# Mutating an antibody against a plastocyanin-like protein

The target is a plastocyanin-like domain-containing protein from *Acetobacter orientalis*.

Target sequence (residues written without a prefix): MGHHTGPIDQAVPPATPSTAPPLLQVDDPGPPPLNVENQNIAAMPTDRLGSPGDGLEHNGRRVLTYKQLRATRPGTDPRPPTREIILHLTGNMERYIWGFNGRKFSESGPIRLKKNERVRFTLINDTMMEHPIHLHGMWSELENGQGAYQPYKHTIIAQPGSKLSYLVTADAPGMWAYHCHLMLHMDQGMFRTVIVA

Starting antibody Fv (heavy chain H:, light chain L:, each numbered sequentially): VH: QVQLQESGPGLVKPSETLSLTCAVSGYSISGGYYWGWIRQPPGKGLEWIGSIYHNGKTYYNPSLKSRVTISVDTSKNQFSLKLSSVTAADTAVYYCAGARRDESYFGNWGQGTLVTVSS VL: QSVLTQPPSVSAAPGQKVTISCSGSSSEFRDAFVSWYQQLPGTAPKLLIYDNNKRASGIPDRFSGSKSGTSATLGITGLQTGDEADYYCGTIDISANTVFGGGTKLEIK

Modelled complex:
């Protein structure tokens, strides 16, 4: 059985093999290749939670950023995630091809969650456009550094070239849509089914 | 699990070329990692030497760039370091390490190999 | 070229808490993801914290990370003698260049 607390921290042999924190299983297909469908892949992703977004940075007004968002009450699920799903937002605007992990919806299977599983979704926007990503049926808890007061959102905007994460508790059984909220991107392949069973 | 192992001579004479190889196992070297070399002189901190992506693109520490060549051999699943014109200041433990393209850190490290530059 | 500055050493008694700072010299550090490594004597560095505040697999929750602006902090609570090590912050920037801090020696008294 895997451990996320180092074995050195466990000093009690009969009570352990493991009372360590749950292991984090990472589902990551790796970065998509450069090709006609997946252009503009940045060398490394950046943290843009403190960015107001393109076109708002220089207007002379205070703009609320994702890093500044804070819930008024602590969240209802304090559990750390036991799984991380990494999704690269990919596409070629000139070819009208959009997808996750270099694949259109028609080339992909569903994202499967166990009921009550607490999962981290990590979006890496390998494109030059903002993508508002929406998960139906369940909240997305933005990991913006606010800890227990991290905000609950139903749509998370991934800025170009950025990486961000949010937590989902899979508390709604069923089949749910997961997609870019820009209709053309959804229609051209930036869509998945999320199954909670 | 990605595993990395340095190999090469532990003793190099001044003015010669330090040459090390890192064997990668448990993962294809073409699989979207930056493959890096980091060194640590005795009693001192970590110094990044350079990295290579599987497509041959290299990234070098500006302070060392004129003396460094990093290459990849996909058929052997290995990458290599050559550091020319060495002096005693190049005596260090040399680590190879891997960083996935989407991670801003080296998550996998070799055990390190001491290279001594001495007459 | 960016520079990451750490204090050369910190010390505390077992059971106490310490923090280790990492300050970037460049505004580009604001958008960087910071990592923290532990290096026990005679061993390779081991990842503790990635993406500013996330614990690597198997790392206990008494290790924590945070970042504000160009400054990052590693926190360690419930200090144990086995925590005596060198600690490094680092990042791989948007151009795939790597920067490490100078390292901080943690001494448990």
């Amino acid at each position: 059985m895997g451990h996320h607390t180092g074995p050195i921290d466990q000093a009690v042999p009969p009570a352990t093999p493991s009372t360590a924190p749950p292991l984090l299983q990472v589902d990551d297909p790796g970065p998509p290749p450069l090709n006609v469908e997946n252009q503009n892949i940045a060398a490394m992703p950046t943290d843009r939670l403190g960015s107001p977004g393109d076109g708002l940075e220089h207007n002379g007004r205070r703009v609320l950023t994702y890093k500044q968002l804070r819930a008024t009450r602590p969240g209802t699920d304090p559990r750390p995630p036991t799984r991380e799903i990494i999704l690269h937002l990919t596409g070629n605007m000139e070819r009208y091809i959009w997808g996750f992990n270099g694949r259109k919806f028609s080339e992909s299977g569903p994202i499967r969650l166990k009921k009550n599983e607490r999962v981290r979704f990590t979006l890496i926007n390998d494109t030059m456009m903002e993508h508002p990503i929406h998960l139906h049926g369940m909240w997305s808890e933005l990991e913006n550094g606010q800890g227990a007061y991290q905000p609950y959102k139903h749509t998370i905007i991934a800025q170009p070239g950025s990486k961000l994460s949010y937590l989902v508790t899979a508390d709604a059984p069923g089949m749910w849509a997961y997609h870019c909220h820009l209709m053309l991107h959804m229609d051209q392949g930036m869509f998945r089914t999320v199954i909670v069973a | 699990q990605v595993q990395l192992q340095e190999s090469g001579p532990g003793l190099v004479k001044p003015s010669e070329t330090l040459s090390l190889t890192c064997a990668v196992s448990g993962y294809s070297i073409s699989g979207g990692y930056y493959w890096g070399w980091i060194r640590q002189p005795p009693g001192k901190g970590l110094e990044w030497i350079g990295s290579i992506y599987h497509n041959g693109k290299t990234y070098y520490n500006p302070s060392l760039k004129s003396r460094v060549t990093i290459s990849v051999d996909t058929s052997k699943n290995q990458f290599s370091l050559k550091l020319s014109s060495v002096t005693a200041a190049d005596t260090a433990v040399y680590y190879c390490a891997g960083a996935r393209r989407d991670e801003s850190y080296f998550g996998n490290w070799g055990q390190g190999t001491l290279v001594t530059v001495s007459s | 070229q960016s520079v990451l500055t750490q204090p050369p050493s910190v010390s505390a008694a077992p059971g106490q808490k310490v923090t280790i700072s990492c300050s970037g010299s460049s505004s580009e550090f604001r958008d960087a993801f910071v990592s923290w490594y532990q290096q026990l004597p005679g061993t390779a560095p081991k990842l503790l914290i990635y993406d500013n505040n996330k614990r690597a697999s198997g790392i206990p929750d008494r290790f924590s990370g945070s970042k504000s602006g160009t400054s990052a902090t590693l926190g360690i609570t419930g200090l144990q003698t086995g925590d005596e090590a060198d600690y490094y912050c680092g990042t791989i920037d948007i151009s795939a260049n790597t920067v490490f801090g100078g390292g901080t020696k943690l001494e448990i008294k």

Every structure and effect described here comes from computer prediction, not measurement.

## 1. L:33 and L:53

What happens with F to P at position L:33 and N to L at position L:53? Predicted affinity is much lower, so the starting antibody remains the working design. L:F33, in CDR-L1, lies against P45, T46, D47 and K163, while L:N53 only grazes G145. Losing the aromatic ring is a plausible cause, but the mutant cannot be placed reliably on the target.

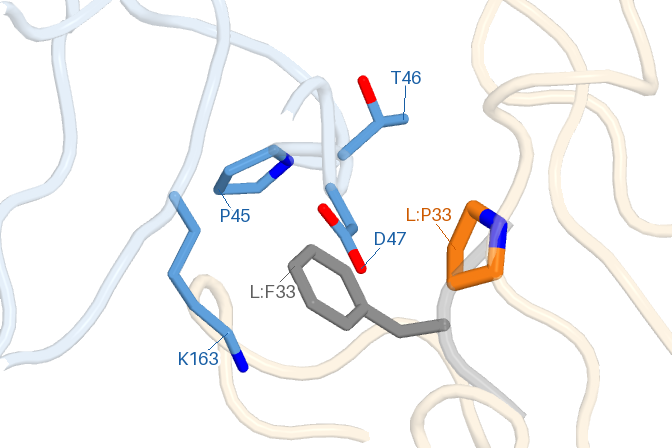
F to P at position L:33 near P45, T46, D47 and K163, with the old side chain gray, the new one orange and target residues blue. The close-ups each come from a single predicted structure, whose polar contacts are dashed; the text goes by what most predictions agree on, which may be fewer bonds.

## 2. H:103 and L:93

How does the antibody respond to E to Q at position H:103 and D to V at position L:93? Predicted affinity is higher, and this becomes the working design. Before and after, both CDR3 residues brush M44, and H:103 also brushes K163. Removing two negative charges near a methionine may help, though the contacts do not explain the gain.

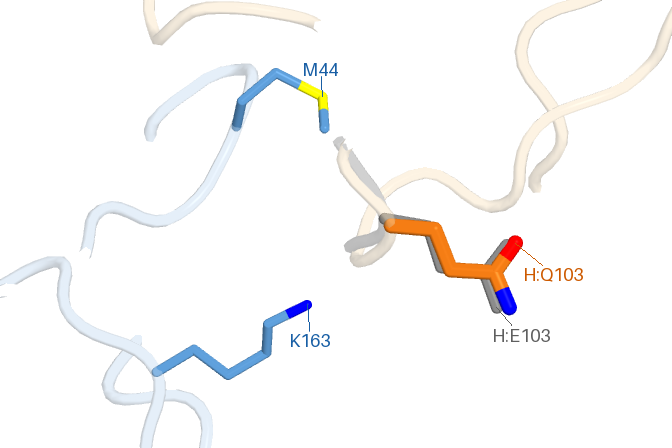
E to Q at position H:103, beside M44 and K163.

## 3. H:104 and L:50

What about S to A at position H:104 with Y to K at position L:50? The mutant has much lower predicted affinity and is dropped. H:S104 sits at the edge of M44 and P45, and the framework residue L:Y50 hydrogen-bonds to R120. With no dependable model of the new complex, the cause stays open.

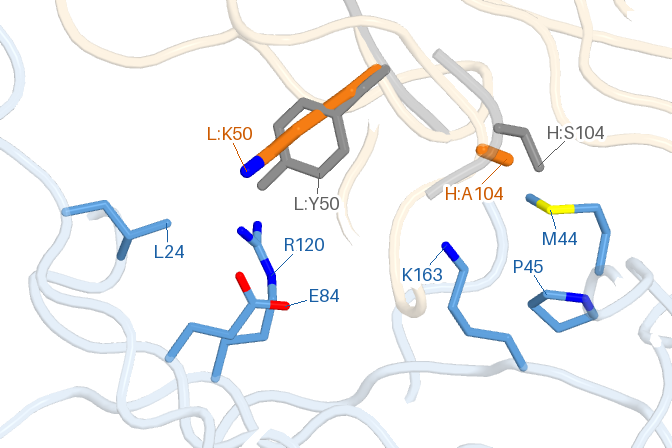
Y to K at position L:50 and S to A at position H:104, laid onto the earlier design's pose near M44, P45, E84 and R120.

## 4. H:102 and L:94

What follows from D to K at position H:102 and I to S at position L:94? Predicted affinity is higher, and both mutations are kept. H:D102 put a negative charge near D28, and removing it probably eases repulsion. The lysine forms a salt bridge with D126, which H:R101 gives up, bonds to the A42 backbone and rests on P45, H88 and I124. L:S94 loses the isoleucine's packing on T46.

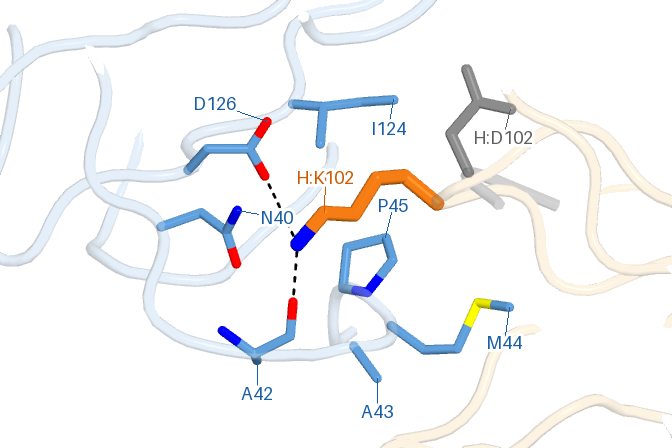
D to K at position H:102, among A42, P45, I124 and D126.

## 5. H:100, H:102 and L:57

Now take R to K at position H:100, K to S at position H:102 and S to N at position L:57: what changes? Predicted affinity is higher again, making this the working design. The antibody shifts on the target. H:K100 keeps the salt bridge to D28, H:S102 hydrogen-bonds to D28 and, through its backbone, to K163, and H:R101 regains D126. L:N57 keeps the bond to the backbone of target L24 and extends its packing to L23. The three mutations share the credit.

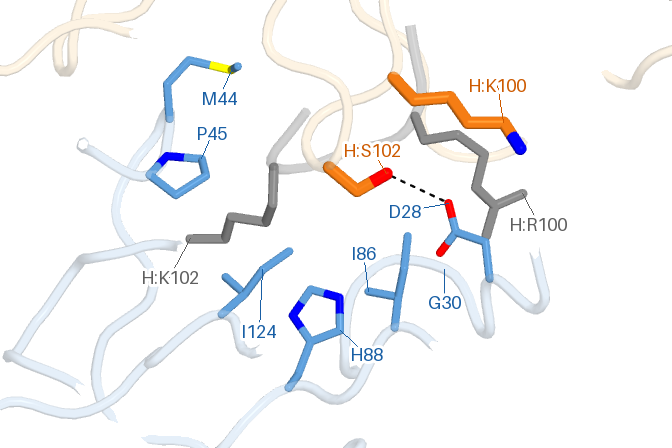
K to S at position H:102 and R to K at position H:100, near D28, H88 and I124.

## 6. H:101 and L:51

Where do R to Q at position H:101 and D to Q at position L:51 lead? To much lower predicted affinity, so neither is kept. Two salt bridges disappear, H:R101 with D126 and L:D51 with K163. The glutamines hydrogen-bond to the A42 backbone and S165 respectively, but these neutral contacts seem a poor substitute for paired charges.

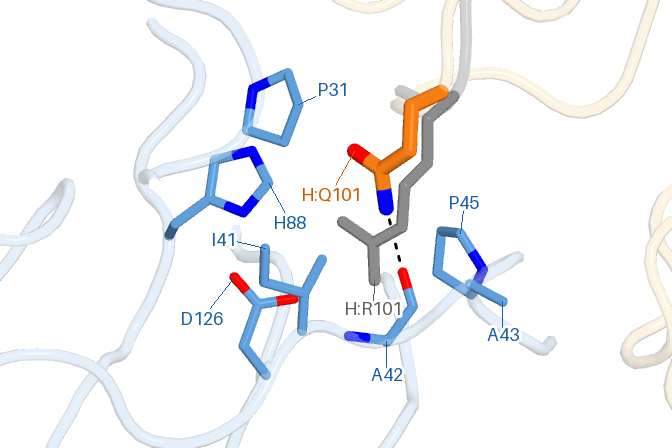
R to Q at position H:101, near P31, A42, A43 and D126.

## 7. H:53, L:50 and L:51

What is the effect of Y to P at position H:53, Y to W at position L:50 and D to E at position L:51? Predicted affinity is far lower, and the working design stands. Both tyrosines made only light contact, and L:E51 still pairs with K163. Elsewhere, L:N57 stops packing on target L24 and L:S94 loses its backbone bond to M44. Keeping the charge pair is apparently not enough, though no single mutation can be blamed.

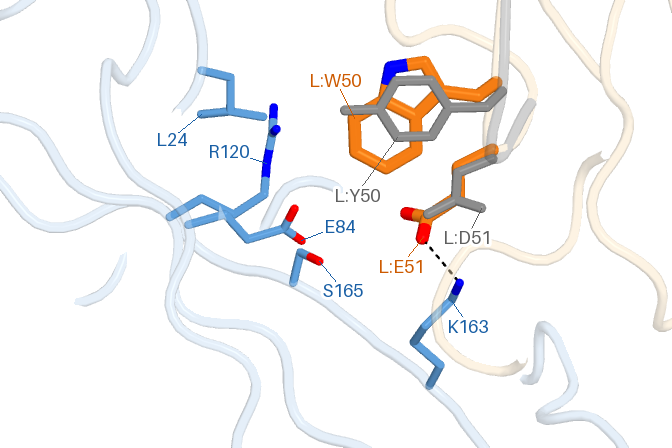
D to E at position L:51 and Y to W at position L:50, near E84, R120 and K163.

## 8. H:59 and L:31

How do Y to K at position H:59 and D to N at position L:31 fare? Predicted affinity is about the same, and the mutant is not adopted. H:59 loses only a glancing contact with A43. L:31 bonds to D47 backbone to backbone, which asparagine does just as aspartate does.

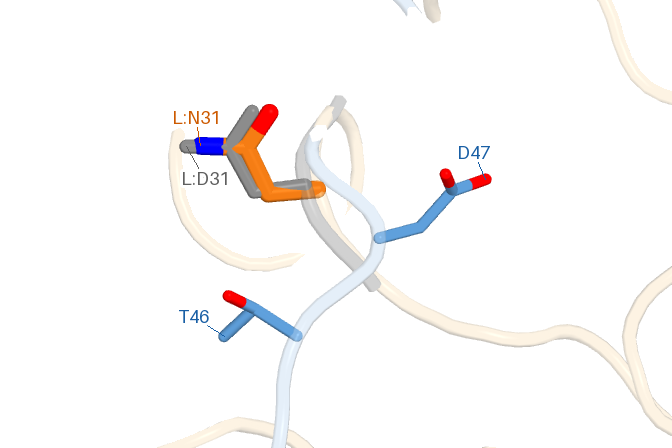
D to N at position L:31, beside T46 and D47.

## 9. L:33 and L:94

What comes of F to H at position L:33 and S to L at position L:94? Lower predicted affinity rules this mutant out. Histidine covers T46, D47 and K163 as phenylalanine does, but is smaller and more polar. Leucine packs on T46 and loses the backbone bond to M44. Either change could be responsible.

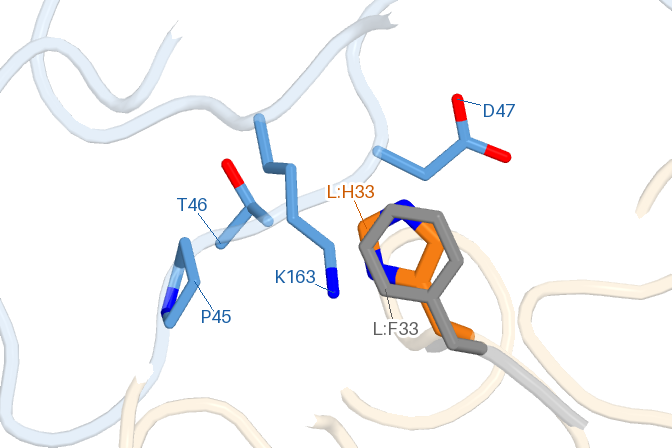
F to H at position L:33, against T46, D47 and K163.

## 10. H:104 and L:51

And S to W at position H:104 with D to Q at position L:51? Predicted affinity is much lower, and the pair is discarded. No reliable complex emerges, but glutamine cannot keep the salt bridge to K163. Both replacements of H:S104, small and large, accompany large losses, so the serine may matter despite its faint contact with M44 and P45. Neither is tested alone.

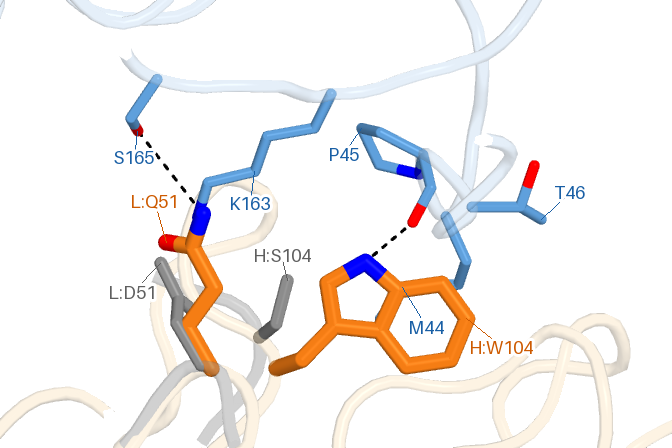
S to W at position H:104 and D to Q at position L:51, near M44, P45 and K163.

## 11. H:34 and L:31

What do Y to V at position H:34 and D to F at position L:31 do? They leave predicted affinity essentially unchanged and are not carried forward. H:34 loses its bond to the A43 backbone and its packing on M44. New contacts may compensate: H:Y53 now leans on M44, and L:F31 on T46 and R48, with the D47 backbone bond intact.

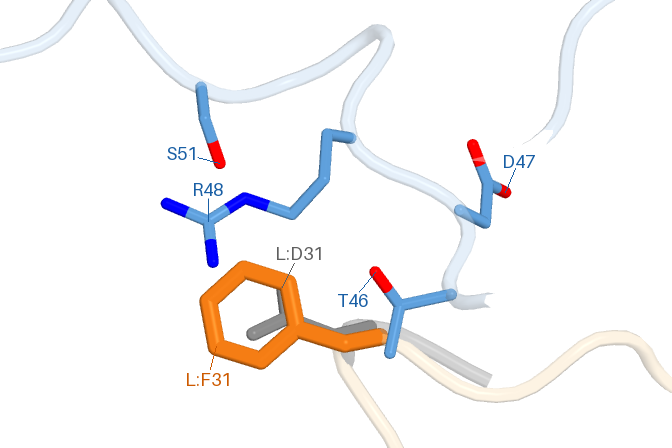
D to F at position L:31, beside T46, D47 and R48.

## 12. H:102, L:31 and L:33

How about S to R at position H:102, D to H at position L:31 and F to W at position L:33? Predicted affinity is lower, so the working design stays. The antibody shifts, and both light-chain residues add hydrogen bonds within P45 to D47. H:R102 gives up the serine's bonds to D28 and K163 and takes A42 and D126 from H:R101. As in mutant 4, a long basic side chain here seems to take over its neighbor's salt bridge without adding one.

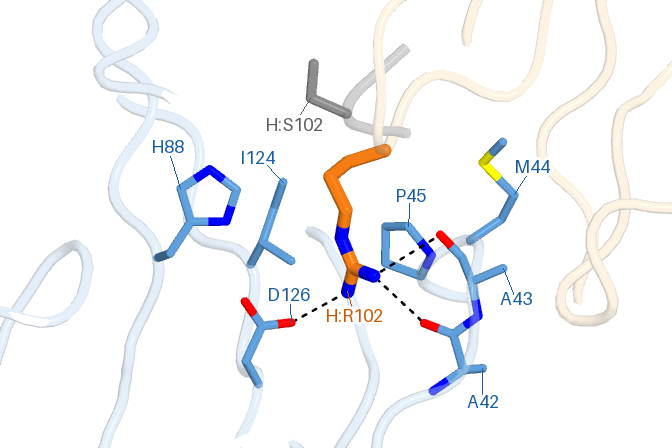
S to R at position H:102, among A42, P45, I124 and D126.

## 13. H:59 and L:94

What results from Y to R at position H:59 and S to A at position L:94? Predicted affinity holds about level, and neither mutation is retained. H:59 still just reaches A43. L:A94 preserves the backbone bond to M44, suggesting that the serine hydroxyl is dispensable.

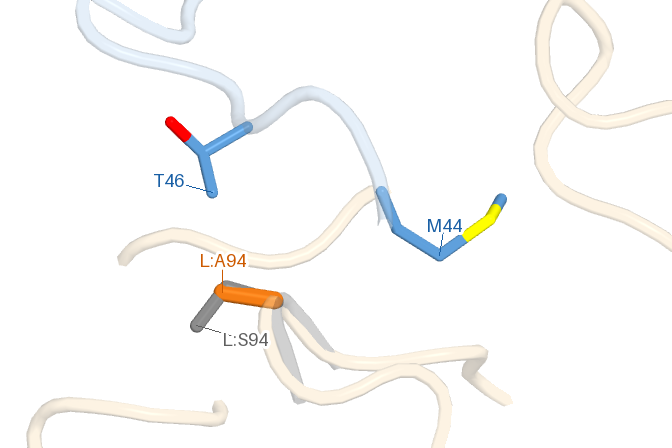
S to A at position L:94, near M44 and T46.

## 14. H:53, H:54 and L:31

What if we combine Y to I at position H:53, H to M at position H:54 and D to K at position L:31? Predicted affinity barely moves, and the working design is unchanged. The two CDR-H2 residues lose faint contacts with P31, while H:Y33 replaces H:Y34 at A43 and M44. L:N52 loses its bond to D47. L:K31 keeps the backbone bond to D47, apparently regardless of charge.

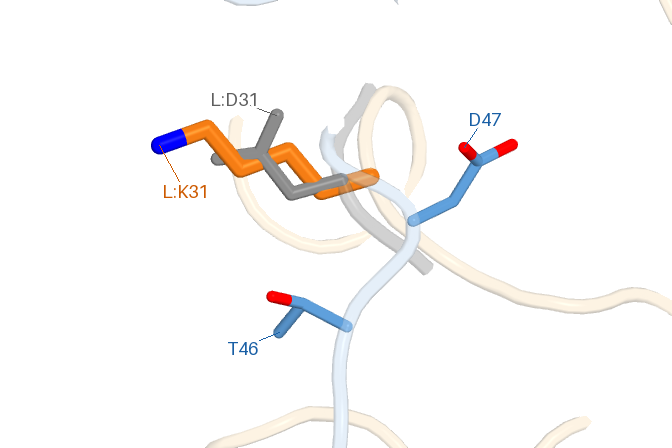
D to K at position L:31, beside T46 and D47.

## 15. L:52 and L:94

How do N to K at position L:52 and S to E at position L:94 play out? Predicted affinity is similar, so the mutant is set aside. L:K52 turns a hydrogen bond with D47 into a salt bridge, and L:E94 pairs with R48 while holding the M44 backbone. The framework residue L:K67 loses its bond to target K67. The new charge pairs may only repay the cost of shedding water.

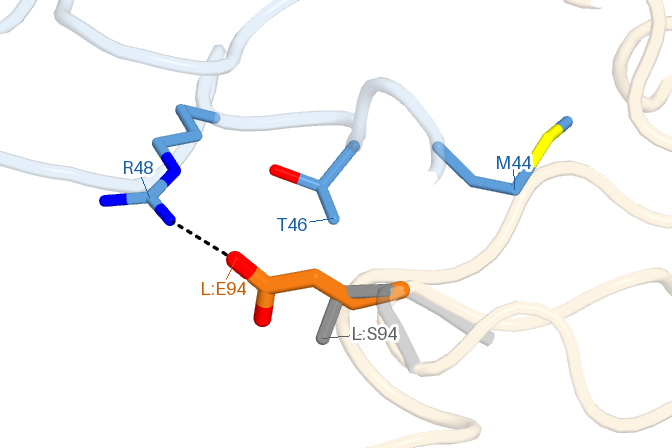
S to E at position L:94, near M44, T46 and R48.

## 16. L:50 and L:55

What happens with Y to R at position L:50 and R to S at position L:55? There is no real change in predicted affinity, and the working design stays. L:R50 gains a salt bridge with E84 but sits near the positive R120, effects that may cancel. L:55 loses only a light touch on P21. Positive charge at L:50 alone therefore seems unlikely to explain mutant 3.

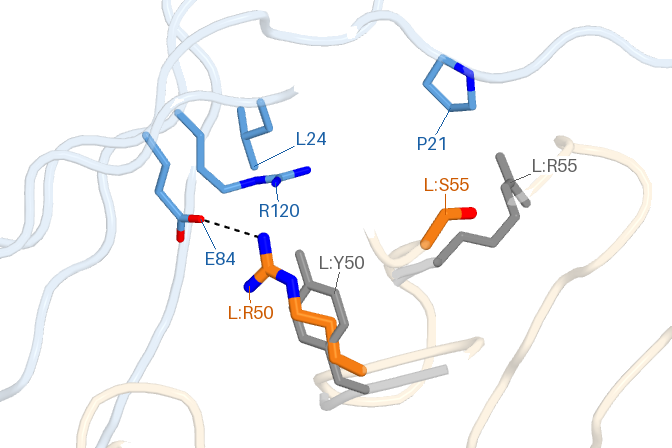
Y to R at position L:50 and R to S at position L:55, near P21, E84 and R120.

## What this target wants

The best design is mutant 5, with a confidently modelled interface and much higher predicted affinity than the start. It carries H:K100, H:S102, H:Q103, L:N57, L:V93 and L:S94.

Final sequences: VH: QVQLQESGPGLVKPSETLSLTCAVSGYSISGGYYWGWIRQPPGKGLEWIGSIYHNGKTYYNPSLKSRVTISVDTSKNQFSLKLSSVTAADTAVYYCAGAKRSQSYFGNWGQGTLVTVSS VL: QSVLTQPPSVSAAPGQKVTISCSGSSSEFRDAFVSWYQQLPGTAPKLLIYDNNKRANGIPDRFSGSKSGTSATLGITGLQTGDEADYYCGTIVSSANTVFGGGTKLEIK

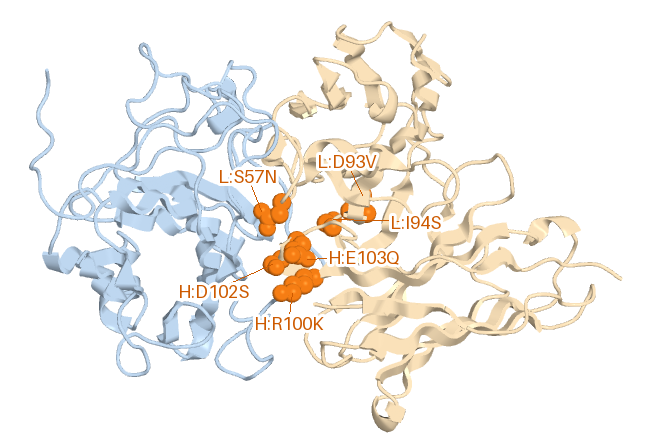
The final complex, with the target pale blue, the antibody pale orange and side chains that differ from the start as orange spheres.

The predictions favor basic residues at H:100 and H:101, facing D28 and D126, followed by a small polar residue at H:102. On the light chain they favor aspartate at L:51 for K163, phenylalanine at L:33 over T46 and D47, and asparagine at L:57 beside target L23 and L24. Target M44 is covered by L:I92 and H:Y34, though a neighboring tyrosine can stand in for the latter.

Backbone bonds at L:31 and L:94 tolerate varied side chains, although leucine at L:94 appears in a mutant that loses the bond. Extra salt bridges around D47, R48 and E84 bring no predicted gain.

The predictions argue against acidic residues at H:102 and perhaps H:103, and against replacing H:R101, H:S104, L:F33 or L:D51. Because every mutant combines mutations, these preferences remain inferences.